# Designing a minibinder for an SF3b component of the U2 snRNP

Target sequence: MPPIRTRNKRKPPPDGFDDIEDTLLEFENKMKDAENAPHDGKRRNEVLWPIFQISHQRSRYIYDMYLKEGISRDLYDWLLKNKYADPLLIAKWKKQGYEKLCCLKCIQTKETNFGSTCICRVPKARMTGGNAVECVNCGCHGCASSD

Starting binder, 63 residues: PPFEISDEILDIFFDLLEQAETEEEAERIANTFLALVEEAGEEYYFGHMPYFYYRINRLRAQQ

Here is the predicted structure of the unmutated complex.
Amino acid sequence: MPPIRTRNKRKPPPDGFDDIEDTLLEFENKMKDAENAPHDGKRRNEVLWPIFQISHQRSRYIYDMYLKEGISRDLYDWLLKNKYADPLLIAKWKKQGYEKLCCLKCIQTKETNFGSTCICRVPKARMTGGNAVECVNCGCHGCASSD
Amino acid sequence: PPFEISDEILDIFFDLLEQAETEEEAERIANTFLALVEEAGEEYYFGHMPYFYYRINRLRAQQ
């Protein structure tokens, strides 16, 4: 067995990591692409949108894999300890009404001008017209659980 | 008196994180920040964790 992951690693991954490693690498490459992407013409908040989107997507992937028993509890715990996923966001997903929450900033009043939640939390059934909803923090088009 | 976290302290952590040269260093910085936010009881600052994870991911990818 070749010694992989020994340089700059304190703990080898548990069994099953190989099964998801390619998917985790895809997220890492998306992070790299987002960093290298041109920022010309982007609003200030749009520069950060990929970071929040990819963080959400990776956390969702890992959590869903755990829920469907595609990875063990040991591997799931290891991934969270090693910062592959956001345990605080996952904790919110377990609460009724937050099952699809895009990021923690969208429910924190300090991040809004009027102490209200982000527009992305409003269910689409309560929206009018064809105007696209864009989360100020991640650019998603809505994260209400009833959608 | 309880320790208060602030935007100035957050900026210090962002500077440390940007200067980190290894995944292990960035992970230590993130864990320290999480511990301070938890001790201060200022849940608002947890919303900044995607940026910490981004920096860890970038350093991890350089292996």
């Amino acid at each position: 067995m070749p010694p992989i992951r020994t340089r700059n690693k304190r703990k080898p991954p548990p069994d099953g990591f190989d099964d998801i490693e390619d998917t985790l690498l895809e997220f890492e490459n998306k992070m790299k692409d987002a960093e290298n992407a041109p920022h010309d013409g982007k609003r200030r908040n749009e520069v950060l949108w990929p970071i929040f989107q990819i963080s959400h997507q990776r956390s969702r992937y890992i959590y869903d894999m755990y829920l469907k028993e595609g990875i063990s509890r040991d591997l799931y715990d290891w991934l969270l300890k090693n910062k592959y996923a956001d345990p605080l966001l996952i904790a919110k997903w377990k609460k009724q009404g937050y099952e699809k929450l895009c990021c923690l900033k969208c429910i924190q009043t300090k991040e809004t001008n009027f102490g209200s939640t982000c527009i992305c939390r409003v269910p689409k059934a309560r929206m009018t017209g064809g105007n696209a909803v864009e989360c100020v923090n991640c650019g998603c088009h809505g994260c209400a659980s009833s959608d | 008196p309880p320790f208060e976290i602030s935007d100035e302290i957050l900026d210090i952590f962002f500077d440390l994180l940007e200067q980190a040269e290894t995944e292990e260093e960035a992970e230590r910085i993130a864990n320290t920040f999480l511990a301070l936010v938890e001790e201060a009881g200022e849940e608002y600052y947890f919303g900044h964790m995607p940026y910490f994870y981004y920096r860890i991911n970038r350093l991890r990818a350089q292996q």

The target is a component of the SF3b subcomplex of the U2 snRNP, possibly a single domain of it. The starting binder meets it mainly through binder helix 3, which lies against a helical face bearing target M31, E35, I51 and F52 and reaches loops around target K83 and K110.

All structures and effects here come from computation, and none from experiment. Every replacement is in the binder, and target residues are marked as such. Each mutant is built on, and compared with, the current lead, the best design so far.

## Helix 3 and the target's helical face

Does Y54K favour binding or disfavour it?

Prediction: Disfavours it. In the current lead, Y54 on helix 3 rests against target M31, E35 and I51 and hydrogen-bonds to that glutamate. The mutant cannot be placed with confidence. Lysine could in principle pair with target E35, so the result suggests that charge is no substitute for the ring's broad surface.

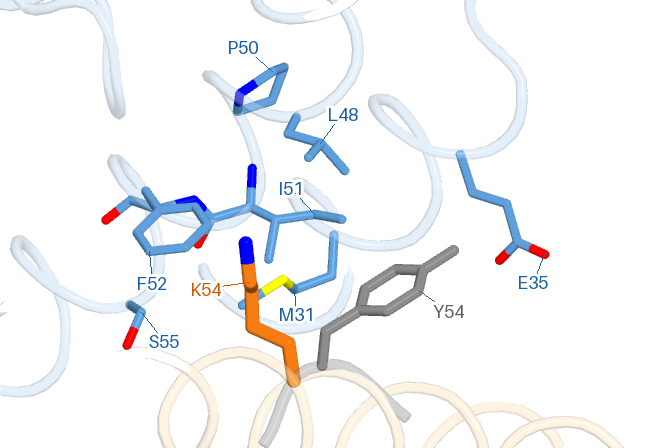
Y54K overlaid on the earlier pose near target M31, E35 and I51, with the old side chain gray, the new one orange and target residues blue. In every panel, a dashed line is a polar contact in that particular model; some don't hold up in repeat predictions, and the text doesn't count them.

How would you characterise the impact of E24R, R28Q, P50S and R58N on the bound state?

Prediction: The bound state is destabilised, and no reliable pose emerges. On helix 3, P50 sits against target F52 and S55, while R58 lies along target K32 and forms a salt bridge with target E35. The helix 2 positions, 24 and 28, contribute little contact. Losing the proline's nonpolar ring or the arginine's charge could explain the result, but neither is isolated.

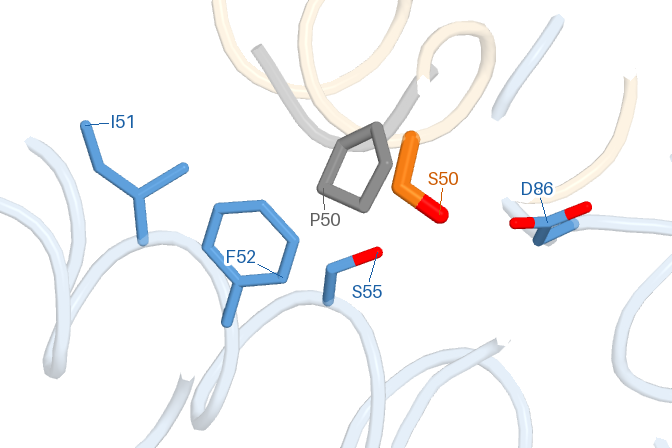
P50S overlaid on the earlier pose, beside target I51, F52 and S55.

## The rim of the interface

Is binding preserved, improved or reduced following D7E, A26G and H48D?

Prediction: Reduced. D7 on helix 1 only grazes target K110, H48 on helix 3 grazes target K105, and A26 on helix 2 has no stable partner. The mutant's position is uncertain, and such faint contacts do not explain why.

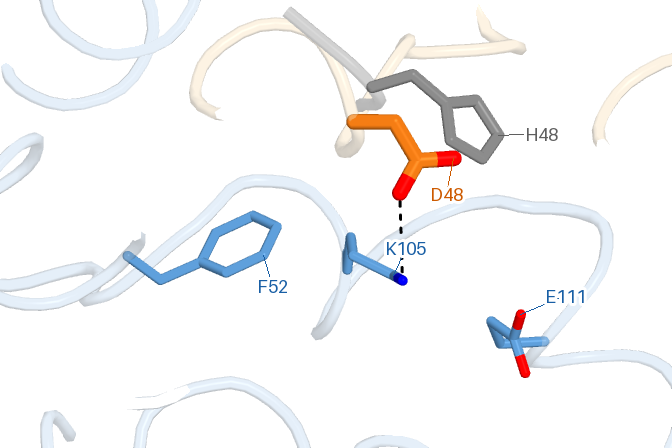
H48D with target F52, K105 and E111.

Is the mutant with E23R, E24R and E27A a gain, a loss or neutral for binding?

Prediction: Loss, with no dependable pose. These helix 2 glutamates lie at the edge, E23 and E24 brushing target K9, and E27 brushing target K81, N82 and K83. Removing acids and adding arginines beside these lysines probably makes the electrostatics less favourable.

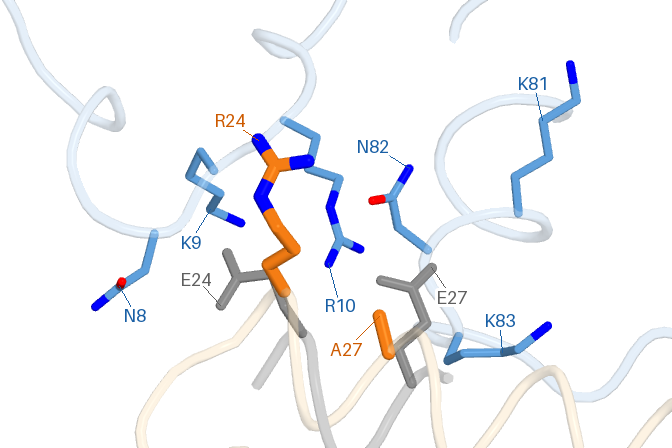
E24R and E27A overlaid on the earlier pose, near target K9, R10, K81 and K83.

Do E24D, L34D and Y44S make the binder–target association less stable?

Prediction: Yes, association becomes less stable, and the pose is unresolved. Y44 on helix 3 lies against target Q108, K110 and E111, hydrogen-bonding to the last. Serine is too small to cover that surface. On helix 2, E24D shortens a peripheral acid, while L34D puts a charge where leucine skims target K83 and L88. The blame cannot be divided among them.

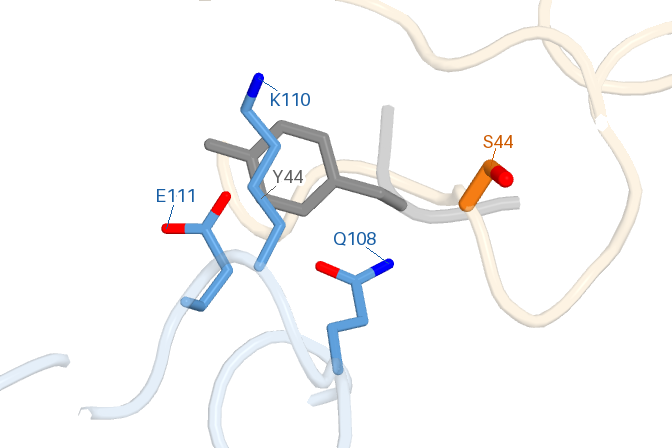
Y44S with target Q108, K110 and E111.

## The aromatic stretch of helix 3

Does Y53K favour binding or disfavour it?

Prediction: Disfavours it. Y53 nestles against the loop carrying target K83 and D86, and the mutant finds no convincing placement. A flexible lysine presumably covers this loop less well than a flat ring, even with an aspartate available to pair with.

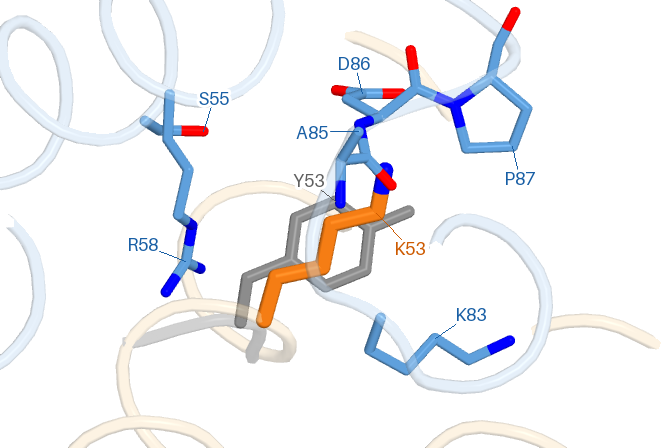
Y53K overlaid on the earlier pose, near target K83, A85, D86 and P87.

How does Y53I affect the bound state?

Prediction: The bound state is destabilised. Tyrosine's contacts with target K83 and D86 again give way to an uncertain pose. Since both a charged and a branched nonpolar side chain fall short, the position probably depends on tyrosine's shape, reach or hydroxyl.

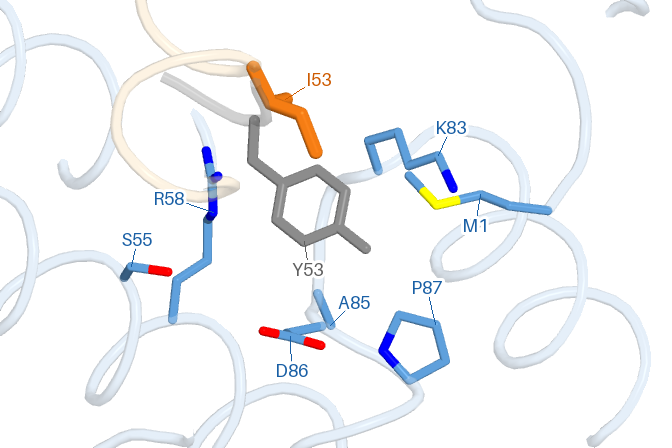
Y53I with target K83, A85, D86 and P87.

Is binding preserved, improved or reduced following H48Y?

Prediction: Greatly improved. Where histidine hardly reaches target K105, tyrosine packs against both that lysine and target F52. The larger ring seems to fill the space between an aromatic partner and the lysine's hydrocarbon stem.

Other contacts follow: binder F14 meets target L48, Y44 meets target K105, and the G47 backbone hydrogen-bonds to that same lysine. Binder R60 gives up its packing on target Y84. This mutant becomes the current lead.

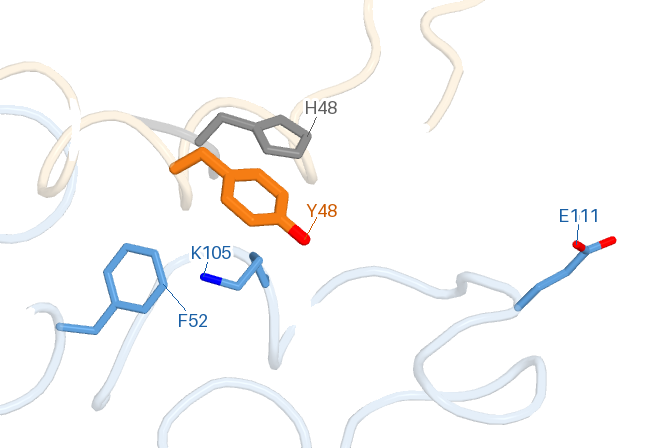
H48Y with target F52, K105 and E111.

## Facing the target's loops

Would you label the mutant with L17I, E24D and E42D a gain, a loss or neutral for binding?

Prediction: Gain. On helix 2, E24 only skims target R7, whereas D24 forms a salt bridge with target R10. In the loop before helix 3, D42 turns a glancing contact with target K110 into a salt bridge. Position 17 on helix 1 has no steady target contact either way. The shorter acids may place their charges better, though no replacement is tested alone. All three pass into the current lead.

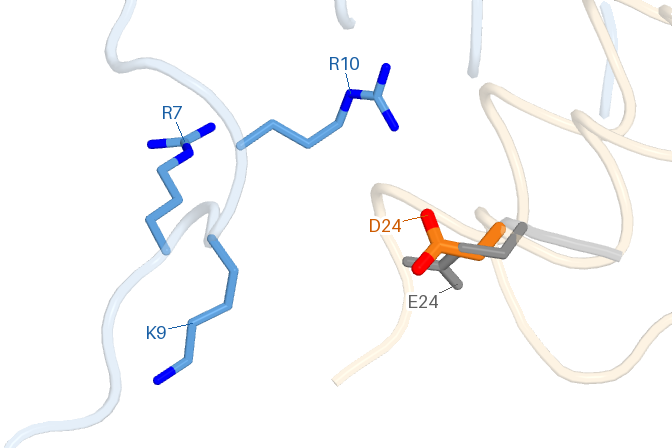
E24D with target R7, K9 and R10.

Do D42R, I56E and Q63W make the association less stable?

Prediction: Yes, far less stable, with no trustworthy pose. D42R reverses the charge that pairs with target K110. I56E removes a nonpolar helix 3 side chain resting on target K83, and Q63, at the chain's end, has no regular partner. Repulsion and lost packing are both plausible causes.

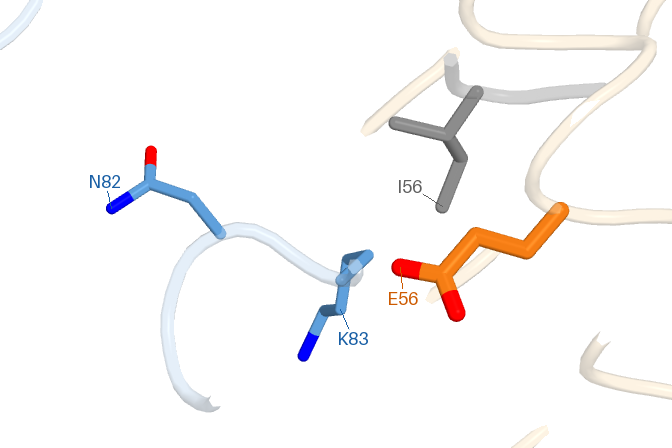
I56E overlaid on the earlier pose, beside target N82 and K83.

Do A26G, A30L, E43A and F46Y favour binding or disfavour it?

Prediction: They favour it. On helix 2, L30 reaches target K83, which alanine does not, while position 26 stays out of contact. On helix 3, position 43 still just brushes target Q108, and Y46 keeps phenylalanine's contact with target L88.

Binder E27 now packs and forms a salt bridge with target K83, and M49 meets target P87, although Y53 leaves target D86. Enclosing the lysine more fully may be the benefit, but the credit belongs to the group. All four join the current lead.

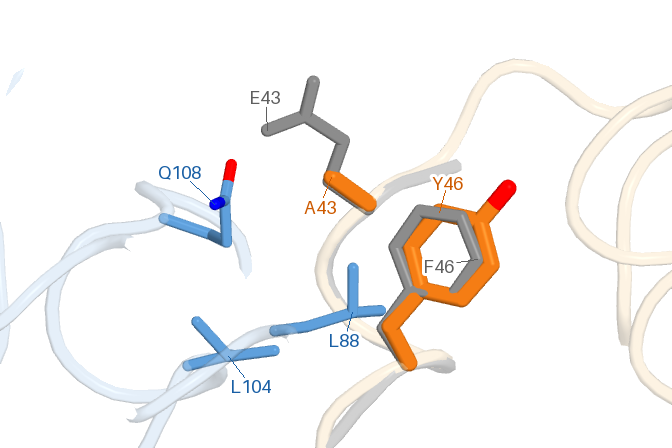
F46Y and E43A with target L88, L104 and Q108.

## Beside target E35

How would you characterise the impact of R58L on the bound state?

Prediction: The bound state is strongly destabilised. Binder R58 lies along target K32 and pairs with target E35. Leucine offers hydrocarbon but no charge, and the mutant has no well-defined pose. Together with the earlier mutant containing R58N, this points to a need for a long, positive side chain.

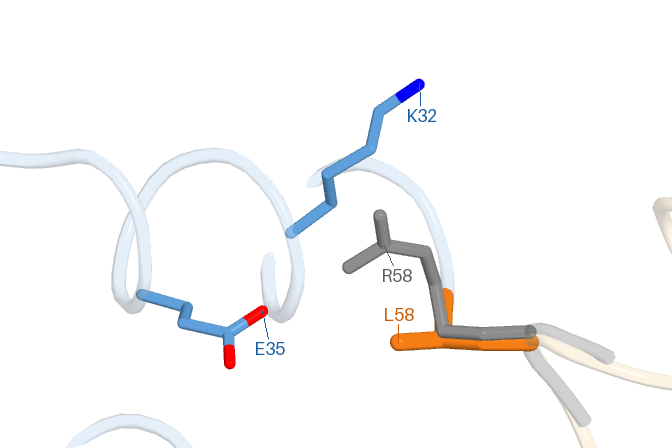
R58L overlaid on the earlier pose, beside target K32 and E35.

Is binding preserved, improved or reduced following R55T?

Prediction: Sharply reduced, and the placement becomes unreliable. In the current lead, R55 on helix 3 also forms a salt bridge with target E35. Threonine is short, neutral and less suited to a helix. Apparently neither binder arginine can cover for the other.

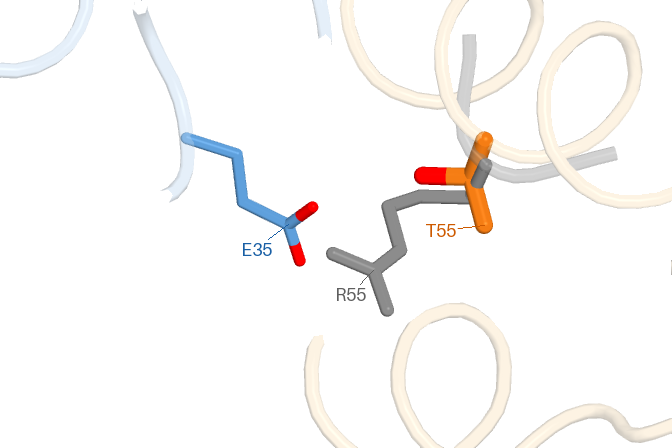
R55T with target E35.

## Helix 1 and the start of helix 3

Is the mutant with I17L, D42E and G47A a gain, a loss or neutral for binding?

Prediction: A large loss. Position 17 remains without a steady partner, while E42 trades the salt bridge with target K110 for a faint touch on target Q108. A47 packs against target K105 in place of glycine's backbone hydrogen bond.

The pose shifts. Binder Y46 gains target L104 and Q108, but E27 loses its packing on target K83 and Y44 its packing on target K105. Binder E18 leaves target R44 and approaches the like charge of target E35. The added methyl may push the helix aside, though the longer acid could also contribute.

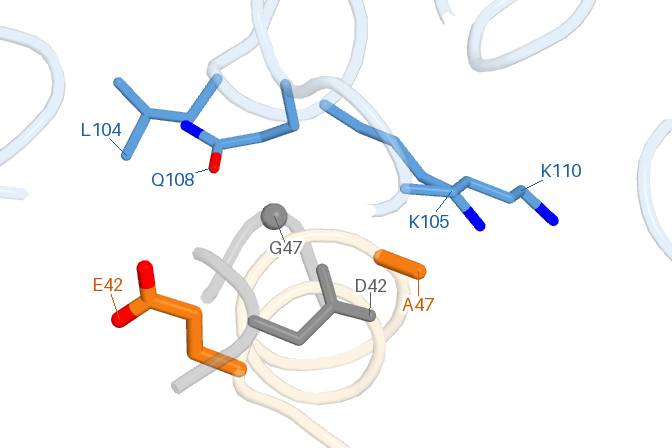
G47A and D42E with target L104, K105, Q108 and K110.

Do F14W, E18D, E23Y and R58D make the association less stable?

Prediction: Yes, much less stable, leaving no credible pose. On helix 1, F14 rests on target R44 and L48, and E18 pairs with that arginine. Tryptophan adds bulk there and aspartate shortens the reach. E23Y removes an acid paired with target R10, and R58D sets a negative charge beside target E35. Given R58L, that reversal might suffice, so little can be concluded about the others.

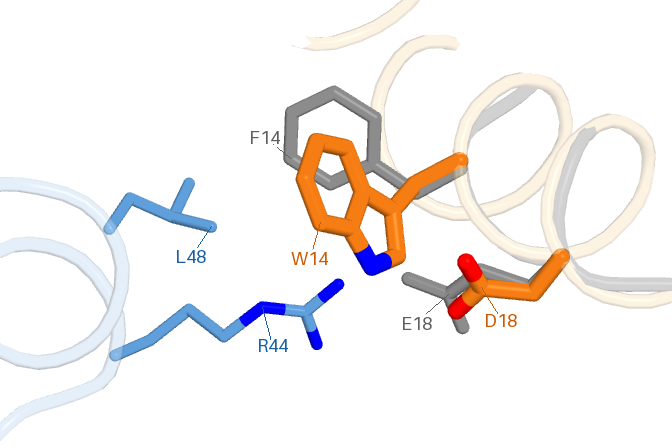
F14W and E18D overlaid on the earlier pose, beside target R44 and L48.

Do A43E, G47A and P50A favour binding or disfavour it?

Prediction: They strongly disfavour it, and the pose is undetermined. A43 makes only marginal contact with target Q108, but G47 hydrogen-bonds through its backbone to target K105 and P50 sits on target F52. Both mutants containing G47A fare poorly, as do both that remove P50. This suggests a close fit here, although neither position is changed alone.

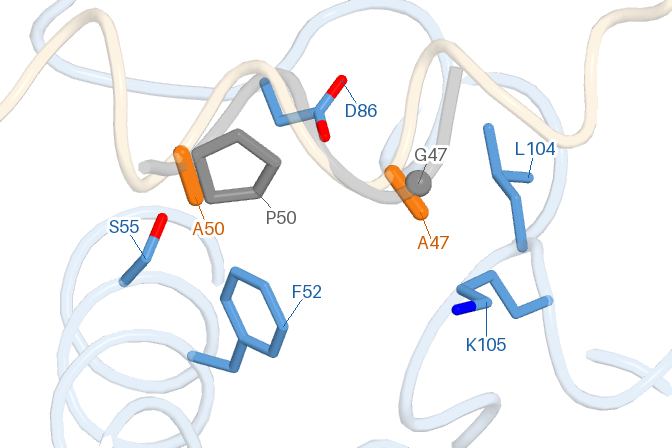
P50A and G47A with target F52, S55, L104 and K105.

## The whole interface

The best design carries L17I, E24D, A26G, A30L, E42D, E43A, F46Y and H48Y. It is predicted to bind far better than the start, with a confidently modelled interface.

Final binder: PPFEISDEILDIFFDLIEQAETEDEGERILNTFLALVEEAGDAYYYGYMPYFYYRINRLRAQQ

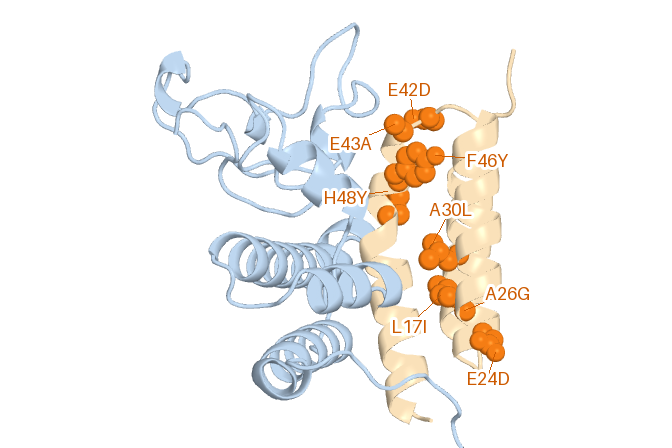
The final complex, with the target pale blue, the binder pale orange and side chains that differ from the start as orange spheres.

## What this target wants

The predictions favour a binder whose helix 3 carries the interface. Single replacements support tyrosine at 48 against target F52 and K105, at 53 against the target K83–P87 loop, and at 54 against target M31, E35 and I51. They also support arginines at 55 and 58, both paired with target E35.

Evidence from contacts and combined replacements is less direct. It favours glycine at 47, proline at 50, aromatic rings at 14, 44, 46 and 51, and nonpolar side chains at 30 and 56 against target K83. Around the rim, binder E18, E23, E27 and D42 meet target R44, R10, K83 and K110 respectively. In the final model, E23 rather than D24 holds target R10.

The predictions argue against trading away the central rings, neutralising the arginines beside target E35, or placing positive charges opposite the target's basic loops. Even a small side chain at 47 deserves caution.